# Side-chain replacements in a nanobody against a whitefly single-stranded DNA-binding protein

The starting design is a nanobody (VHH) of 114 residues, modelled against strands and loops of the mitochondrial single-stranded DNA-binding protein of Bemisia tabaci.

Target sequence: MFSQTVYNLISKGRPCFRNQFVRSFCSPVGSNVEKSINEVRLLGRVGAEPEKRGSEEHPVVTFQLATDTSYRNSAGEITQKTEWHRIAVFRPKLRDTVYDYLQKGKRVYVAGRISYGSMTTESGSTVNLCSIIADDIIFLHS

Starting design: QVQLQESGGGLVQAGGSLRLSCAASGSKYSFDYMGWYRQAPGKQREFVAISIDRGTRYAGSVKGRFTISRDNAKNTVYLQMNSLEPEDTAVYYCNVGFFNYHYWGQGTQVTVSA

Backbone model:
């Protein structure tokens, strides 16, 4: 009779136009790939001037973003912790805007996804380098 | 296209020194890491040293004797090898990369005679 696969395709709605909703709704036909969610949102301050990295074939702009948090340590004291996040911008227009205009100390909102790069260390061991690949960046006034 | 050229290998007596160089062409931008690995005959390739943002790491067997450095303007990484021992004999490979893009050199032979 009618399979659930056909039912699911019919009921899913419109094609992809938005980053947040697109990945689950944009694959009505084709591969048998299970959907997942990988989303990160950060609001913080830029720690240094953005840098160009990569190659002519795969250019990327990176910068460090600081966020602050508070927690109570084992001694009961309130401790502040600054965490640094590596932001990578591959999208050509956003990448060029970031490189040309983003400066140390600016406050930005970053929407993106977590990515783990790796490099081999001792006897083939892998070290994972966490980066946030930016899908969008909102530049806030100072 | 990224291409790596190692140089500076050769034959040296135990206790001697060598300086390896690896120049990357095909990119005017910085890599996330540049490093050195080595492979002795019949053994697996092993980590030697790596330079990443504002830091370096060394295999325990070379710490204190080897020094890694890099010149981002030339996209070149160096390995200063002092107090060489016969056990350091290997083909030394340059490795650079960023994110999922990894590049390896063809290797340069280092031979340390007793």
């Amino acid at each position: 009779m009618f399979s659930q696969t056909v039912y699911n395709l019919i009921s899913k709605g419109r094609p992809c136009f938005r980053n947040q909703f697109v990945r689950s709704f944009c694959s009505p036909v084709g591969s048998n790939v299970e959907k997942s969610i990988n989303e990160v949102r950060l609001l913080g301050r830029v720690g240094a001037e953005p840098e160009k990295r990569g190659s002519e074939e795969h250019p990327v702009v990176t910068f460090q973003l600081a966020t602050d948090t508070s927690y109570r340590n084992s001694a009961g004291e309130i401790t502040q912790k600054t965490e640094w996040h590596r932001i990578a911008v591959f999208r050509p227009k956003l990448r060029d805007t970031v490189y040309d205009y983003l400066q140390k100390g600016k406050r930005v909102y970053v929407a993106g996804r977590i990515s783990y790069g790796s490099m081999t260390t001792e006897s083939g061991s892998t070290v994972n380098l966490c980066s946030i690949i930016a899908d969008d960046i909102i530049f806030l006034h100072s | 296209q990224v291409q790596l050229q190692e140089s500076g290998g050769g034959l040296v007596q135990a206790g001697g020194s060598l300086r390896l160089s690896c120049a990357a062409s095909g990119s005017k931008y910085s890599f996330d890491y540049m490093g050195w690995y080595r492979q002795a005959p019949g053994k697996q390739r092993e980590f030697v040293a790596i330079s990443i943002d504002r830091g370096t790491r060394y295999a325990g067997s070379v710490k204190g004797r080897f020094t890694i450095s890099r010149d981002n303007a030339k996209n070149t990484v160096y390995l200063q090898m002092n107090s060489l021992e016969p056990e350091d004999t290997a083909v030394y490979y340059c490795n650079v990369g960023f994110f999922n893009y990894h590049y390896w050199g063809q290797g340069t032979q280092v031979t340390v005679s007793a």

Residues are numbered sequentially along each chain, not by an antibody convention. The binder's first recognition loop, CDR1, lies along target Lys52 to Ser55, while its Asp32 and Asp53 form salt bridges with target arginines. In CDR3, Phe98 and Tyr101 meet target His58, and Phe99 covers a nonpolar patch around target Val60, Ala88 and Phe90. Framework residues reach the target loop from Thr120 to Glu122.

All structures and all effects of sequence changes are computed rather than measured. Each round makes a replacement in the baseline, the best design so far.

## Round 1: Asp32Leu

The Asp32Leu variant is predicted to bind more strongly. In CDR1, Asp32 forms salt bridges with target Arg53 and Arg86, and leucine rests against the same residues. Binder Asp53 now pairs with Arg86, binder Ser30 gains a hydrogen bond to the backbone of target Lys52, and binder Ile52 reaches target Leu129. Arginine has a hydrocarbon stem as well as a charged tip, so a nonpolar residue with an acid nearby may suit this site. Leu32 enters the baseline.

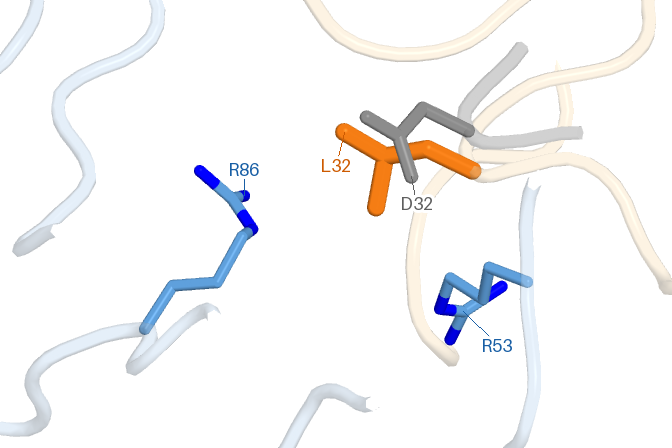
Asp32Leu beside target Arg53 and Arg86, with the old side chain in gray, the new one in orange and target residues in blue. Each close-up shows one of several predicted models, with close polar atoms joined by dashes; the text counts only contacts that most of the models share.

## Round 2: Tyr101Phe

Carrying Tyr101Phe, the binder forms a predicted interaction that matches that of the baseline. This CDR3 residue loses its hydrogen bond to target His58, but its ring still lies against the histidine, suggesting that the hydroxyl adds little. The baseline keeps Tyr101.

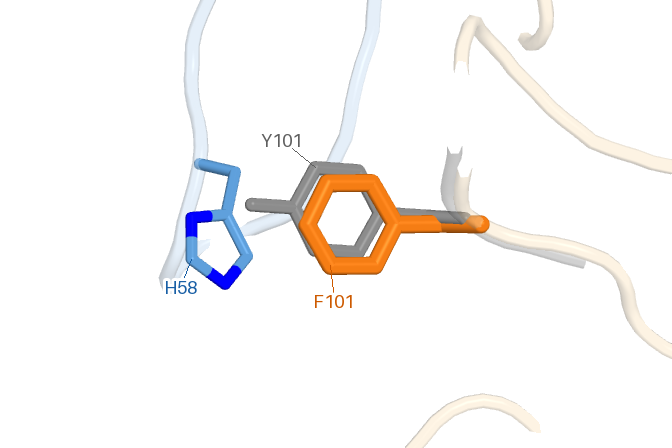
Tyr101Phe beside target His58.

## Round 3: Tyr29Gln

Against the target, the Tyr29Gln variant is expected to perform worse than the baseline. In CDR1, Tyr29 spreads across target Lys52 to Glu56. Glutamine keeps part of that footprint, reaches target Pro59 and hydrogen-bonds to the backbone of target Ser55, but leaves Glu56. Binder Leu32 and Phe99 also lose touch with target Arg53 and Thr62, respectively. The new polar bond apparently cannot make up for a broad aromatic surface, and Tyr29 stays.

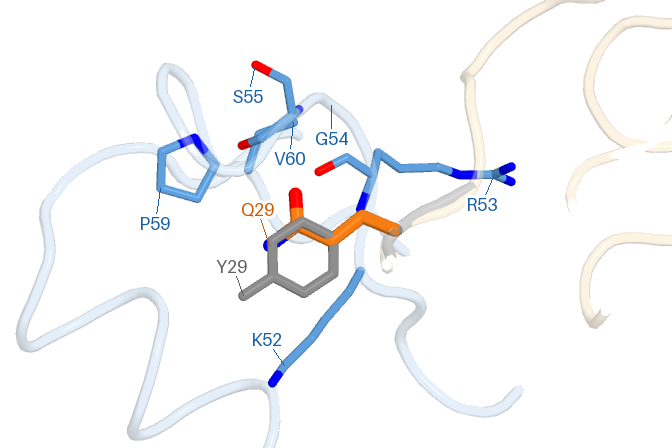
Tyr29Gln, with the old binder laid onto the new pose, near target Lys52 to Ser55, Pro59 and Val60.

## Round 4: Phe99Asn

The prediction for Phe99Asn is a setback. Phe99 of CDR3 sits on target Val60, Thr62, Ala88, Phe90 and Ser131, whereas asparagine only brushes Ser115, Gly117, Ser118 and Ser131. The binder moves, and its Phe98 leaves target Gly54 and Ser55 for Thr62 and Ala88. A small polar amide probably suits this largely hydrophobic patch poorly, and the neighbouring ring fills in at the expense of its own contacts. Phe99 is retained.

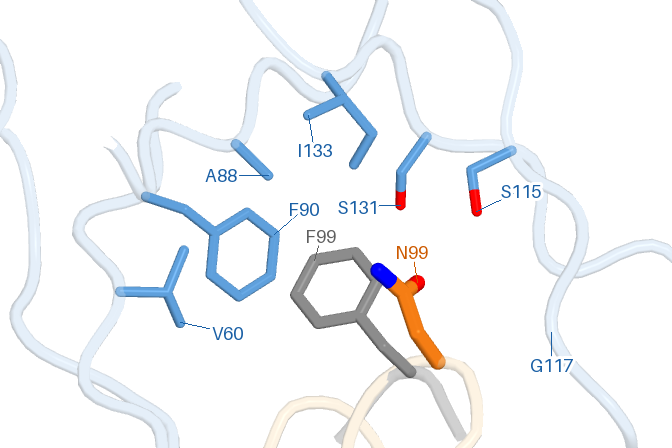
Phe99Asn among target Val60, Ala88, Phe90, Ser115, Gly117 and Ser131.

## Round 5: His102Asn

With His102Asn, the modelled hold of the binder on the target is unchanged. His102 of CDR3 only grazes target Ser118, and asparagine finds no lasting partner, as befits a peripheral position. Among other adjustments, binder Tyr37 trades its hydrogen bond to the backbone of target Thr120 for contact with Met119. The baseline stands.

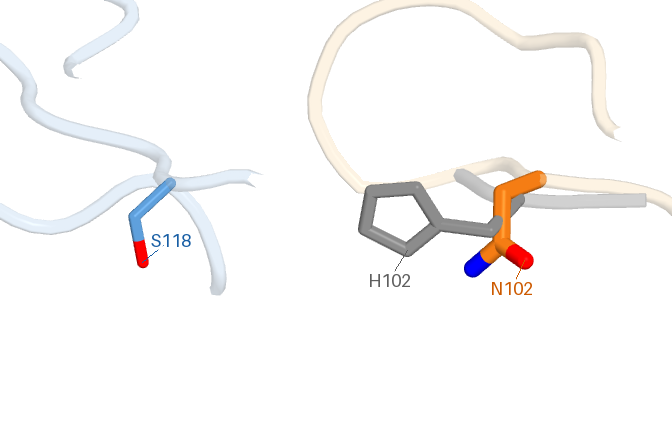
His102Asn near target Ser118.

## Round 6: Arg54Pro

The Arg54Pro variant is predicted to bind about as strongly as the baseline. Arg54 of CDR2 has no consistent contact, while proline touches target Gln64. Binder Asp53, however, loses its salt bridge to target Arg86 and approaches the similarly charged target Glu51. Gains and losses may cancel, and the replacement is not carried forward.

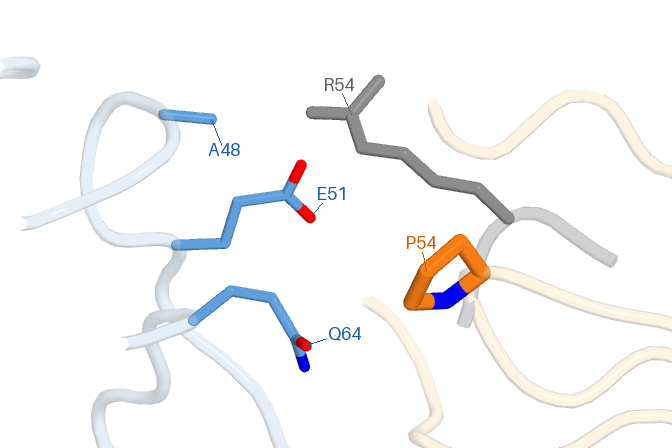
Arg54Pro near target Ala48, Glu51 and Gln64.

## Round 7: Lys28Ile

Carrying Lys28Ile, the binder forms an interaction computed to be stronger than that of the baseline. Lys28 of CDR1 scarcely reaches target Glu56, whereas isoleucine settles against Ser55. The binder repositions, and backbone hydrogen bonds now link its Ser27 to target Glu56 and its Tyr29 to target Gly54, although Ser27 gives up its bond to Gly54. A β-branched residue favors an extended backbone, which may help CDR1 align with this loop. Ile28 joins the baseline.

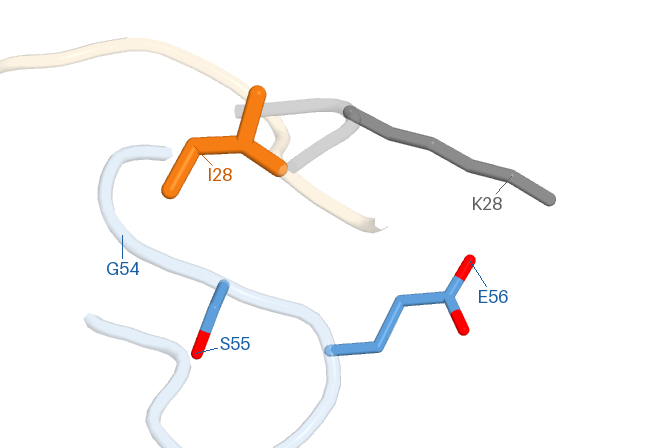
Lys28Ile beside target Gly54, Ser55 and Glu56.

## Round 8: Phe98Trp

Against the target, the Phe98Trp variant is predicted to outperform the baseline. Phe98 of CDR3 touches target Gly54 and His58. Tryptophan keeps these contacts, extends to Ser55 and hydrogen-bonds to the backbone of His58. Its larger ring and its NH donor, which phenylalanine lacks, plausibly outweigh the loss of contact between binder Ser27 and target Glu56. Trp98 is carried forward.

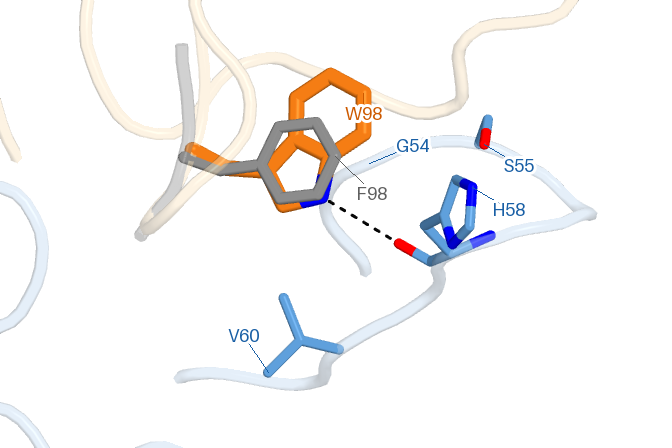
Phe98Trp beside target Gly54, Ser55, His58 and Val60.

## Round 9: Ser30Pro

For Ser30Pro, the computed result is a large setback. Ser30 of CDR1 hydrogen-bonds to the backbone of target Lys52 and pairs its own backbone with target Gly54. The proline variant cannot be placed reliably on the target, so its contacts are unknown. Proline lacks both a hydroxyl and a backbone NH and restricts the chain's shape, any of which could disrupt the pairing. Ser30 remains.

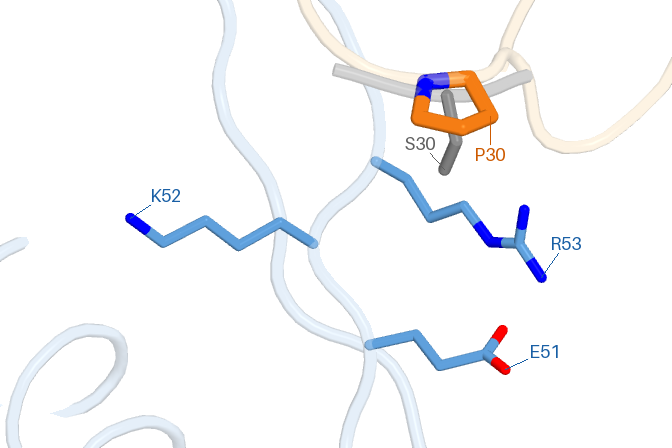
Ser30Pro with target Glu51, Lys52 and Arg53.

## Round 10: Ile52Phe

With Ile52Phe, the predicted hold on the target stays much the same. Ile52 of CDR2 contacts target Arg86 and Leu129, and phenylalanine keeps only Leu129. The binder resettles and gains contacts elsewhere, including its Arg54 with target Gln64 and its Phe99 with target Ser131, which may compensate. The baseline keeps Ile52.

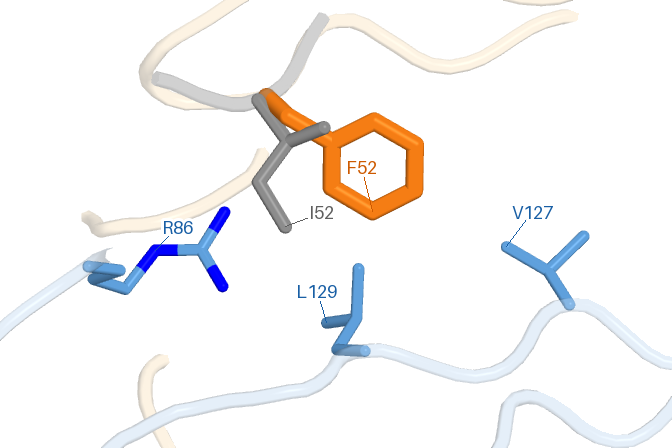
Ile52Phe near target Arg86, Val127 and Leu129.

## Round 11: Asp53Ser

The Asp53Ser variant is expected to bind less strongly. Asp53 of CDR2 hydrogen-bonds to target Gln64 and forms a salt bridge with Arg86. Serine, shorter and uncharged, only skims these residues and target Arg53. The missing polar interactions are the likely cause, though Arg54Pro loses the salt bridge without a net penalty, so that bond may not be the whole explanation. Asp53 is kept.

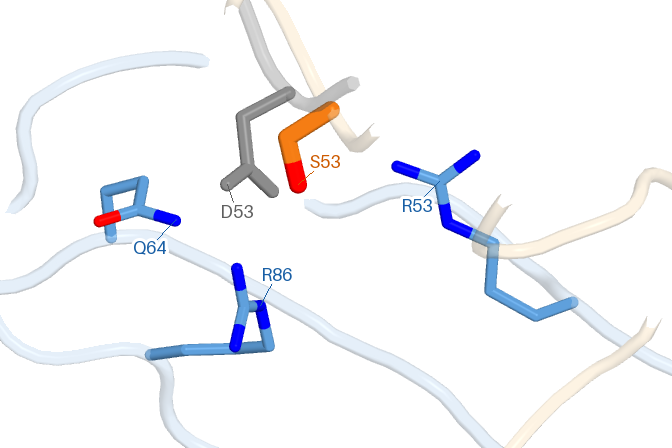
Asp53Ser near target Arg53, Gln64 and Arg86.

## Round 12: Asp53Tyr

Carrying Asp53Tyr, the binder forms a modelled interaction far weaker than that of the baseline. Tyrosine lies against target Arg53 and Gln64 but restores neither the hydrogen bond to Gln64 nor the salt bridge to Arg86. Since both a small and a large neutral residue fall short, the site seems to prefer a compact acid, and bulk may add a further cost. Asp53 again stays.

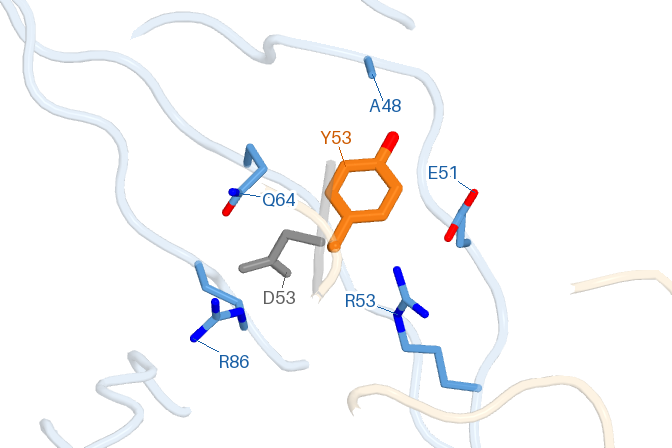
Asp53Tyr among target Ala48, Glu51, Arg53, Gln64 and Arg86.

## Round 13: Ala59Tyr

Against the target, the Ala59Tyr variant is predicted to perform on par with the baseline. Ala59 of CDR2 makes no persistent contact, and even tyrosine only just reaches target Ser125. The position appears too remote for the ring to contribute, and the baseline is unchanged.

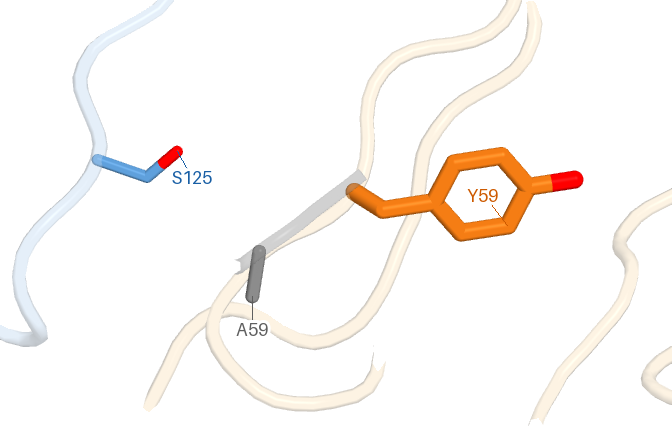
Ala59Tyr near target Ser125.

## Round 14: Ser27Tyr

Ser27Tyr amounts to a neutral change in the prediction. At this CDR1 position, serine and tyrosine alike make only glancing contact with target Ser55 and Glu56. The added ring seems to find no surface to cover, so Ser27 remains.

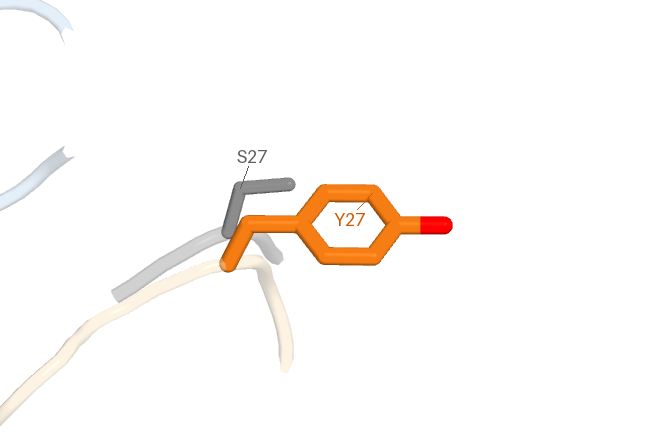
Ser27Tyr, with no target residue close enough to be drawn.

## Round 15: Tyr101Glu

With Tyr101Glu, the binder's predicted hold on the target loosens. Tyr101 rests on and hydrogen-bonds to target His58, whereas glutamate has no stable partner. Binder Trp98 also loses its packing and hydrogen bond with His58, and new CDR1 contacts do not make up the difference. Given that phenylalanine is tolerated in round 2, the ring appears to be what matters, perhaps by steadying His58 against Trp98. Tyr101 is retained.

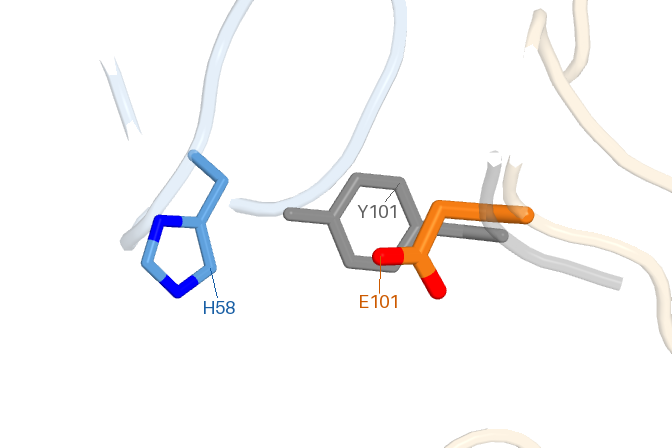
Tyr101Glu beside target His58.

## The final design: Lys28Ile, Asp32Leu and Phe98Trp

The best design overall is the baseline set in round 8. It is predicted to bind far better than the starting design, although its modelled interface is only moderately confident.

Final design: QVQLQESGGGLVQAGGSLRLSCAASGSIYSFLYMGWYRQAPGKQREFVAISIDRGTRYAGSVKGRFTISRDNAKNTVYLQMNSLEPEDTAVYYCNVGWFNYHYWGQGTQVTVSA

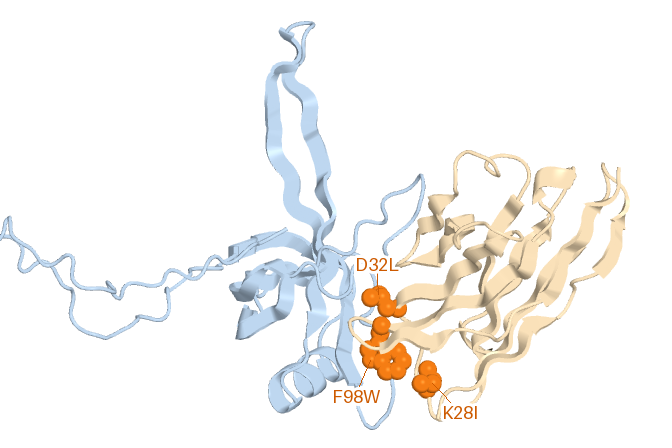
The whole final complex, with the target in pale blue, the binder in pale orange and the side chains that differ from the start as orange spheres.

## What the target wants from a binder

The predictions favor a CDR1 that pairs its backbone with the target stretch around Lys52 to Gly54. Isoleucine at binder position 28, a broad aromatic ring at 29 and serine at 30 suit this arrangement. Near target Arg86, they favor nonpolar leucine at binder position 32 together with aspartate at 53, which supplies the counter-charge and also bonds to target Gln64. Binder position 52 accepts either isoleucine or phenylalanine against target Leu129.

In CDR3, the predictions favor aromatic residues: tryptophan at 98 against target Gly54, Ser55 and His58, phenylalanine at 99 on the patch of target Val60, Thr62, Ala88 and Phe90, and tyrosine or phenylalanine at 101 beside His58. The replacements tried at binder positions 27, 54, 59 and 102 make little difference. The changes to avoid, on these predictions, are polar non-aromatic side chains at binder positions 29, 99 and 101, loss of the acid at 53, and above all proline at 30 or tyrosine at 53.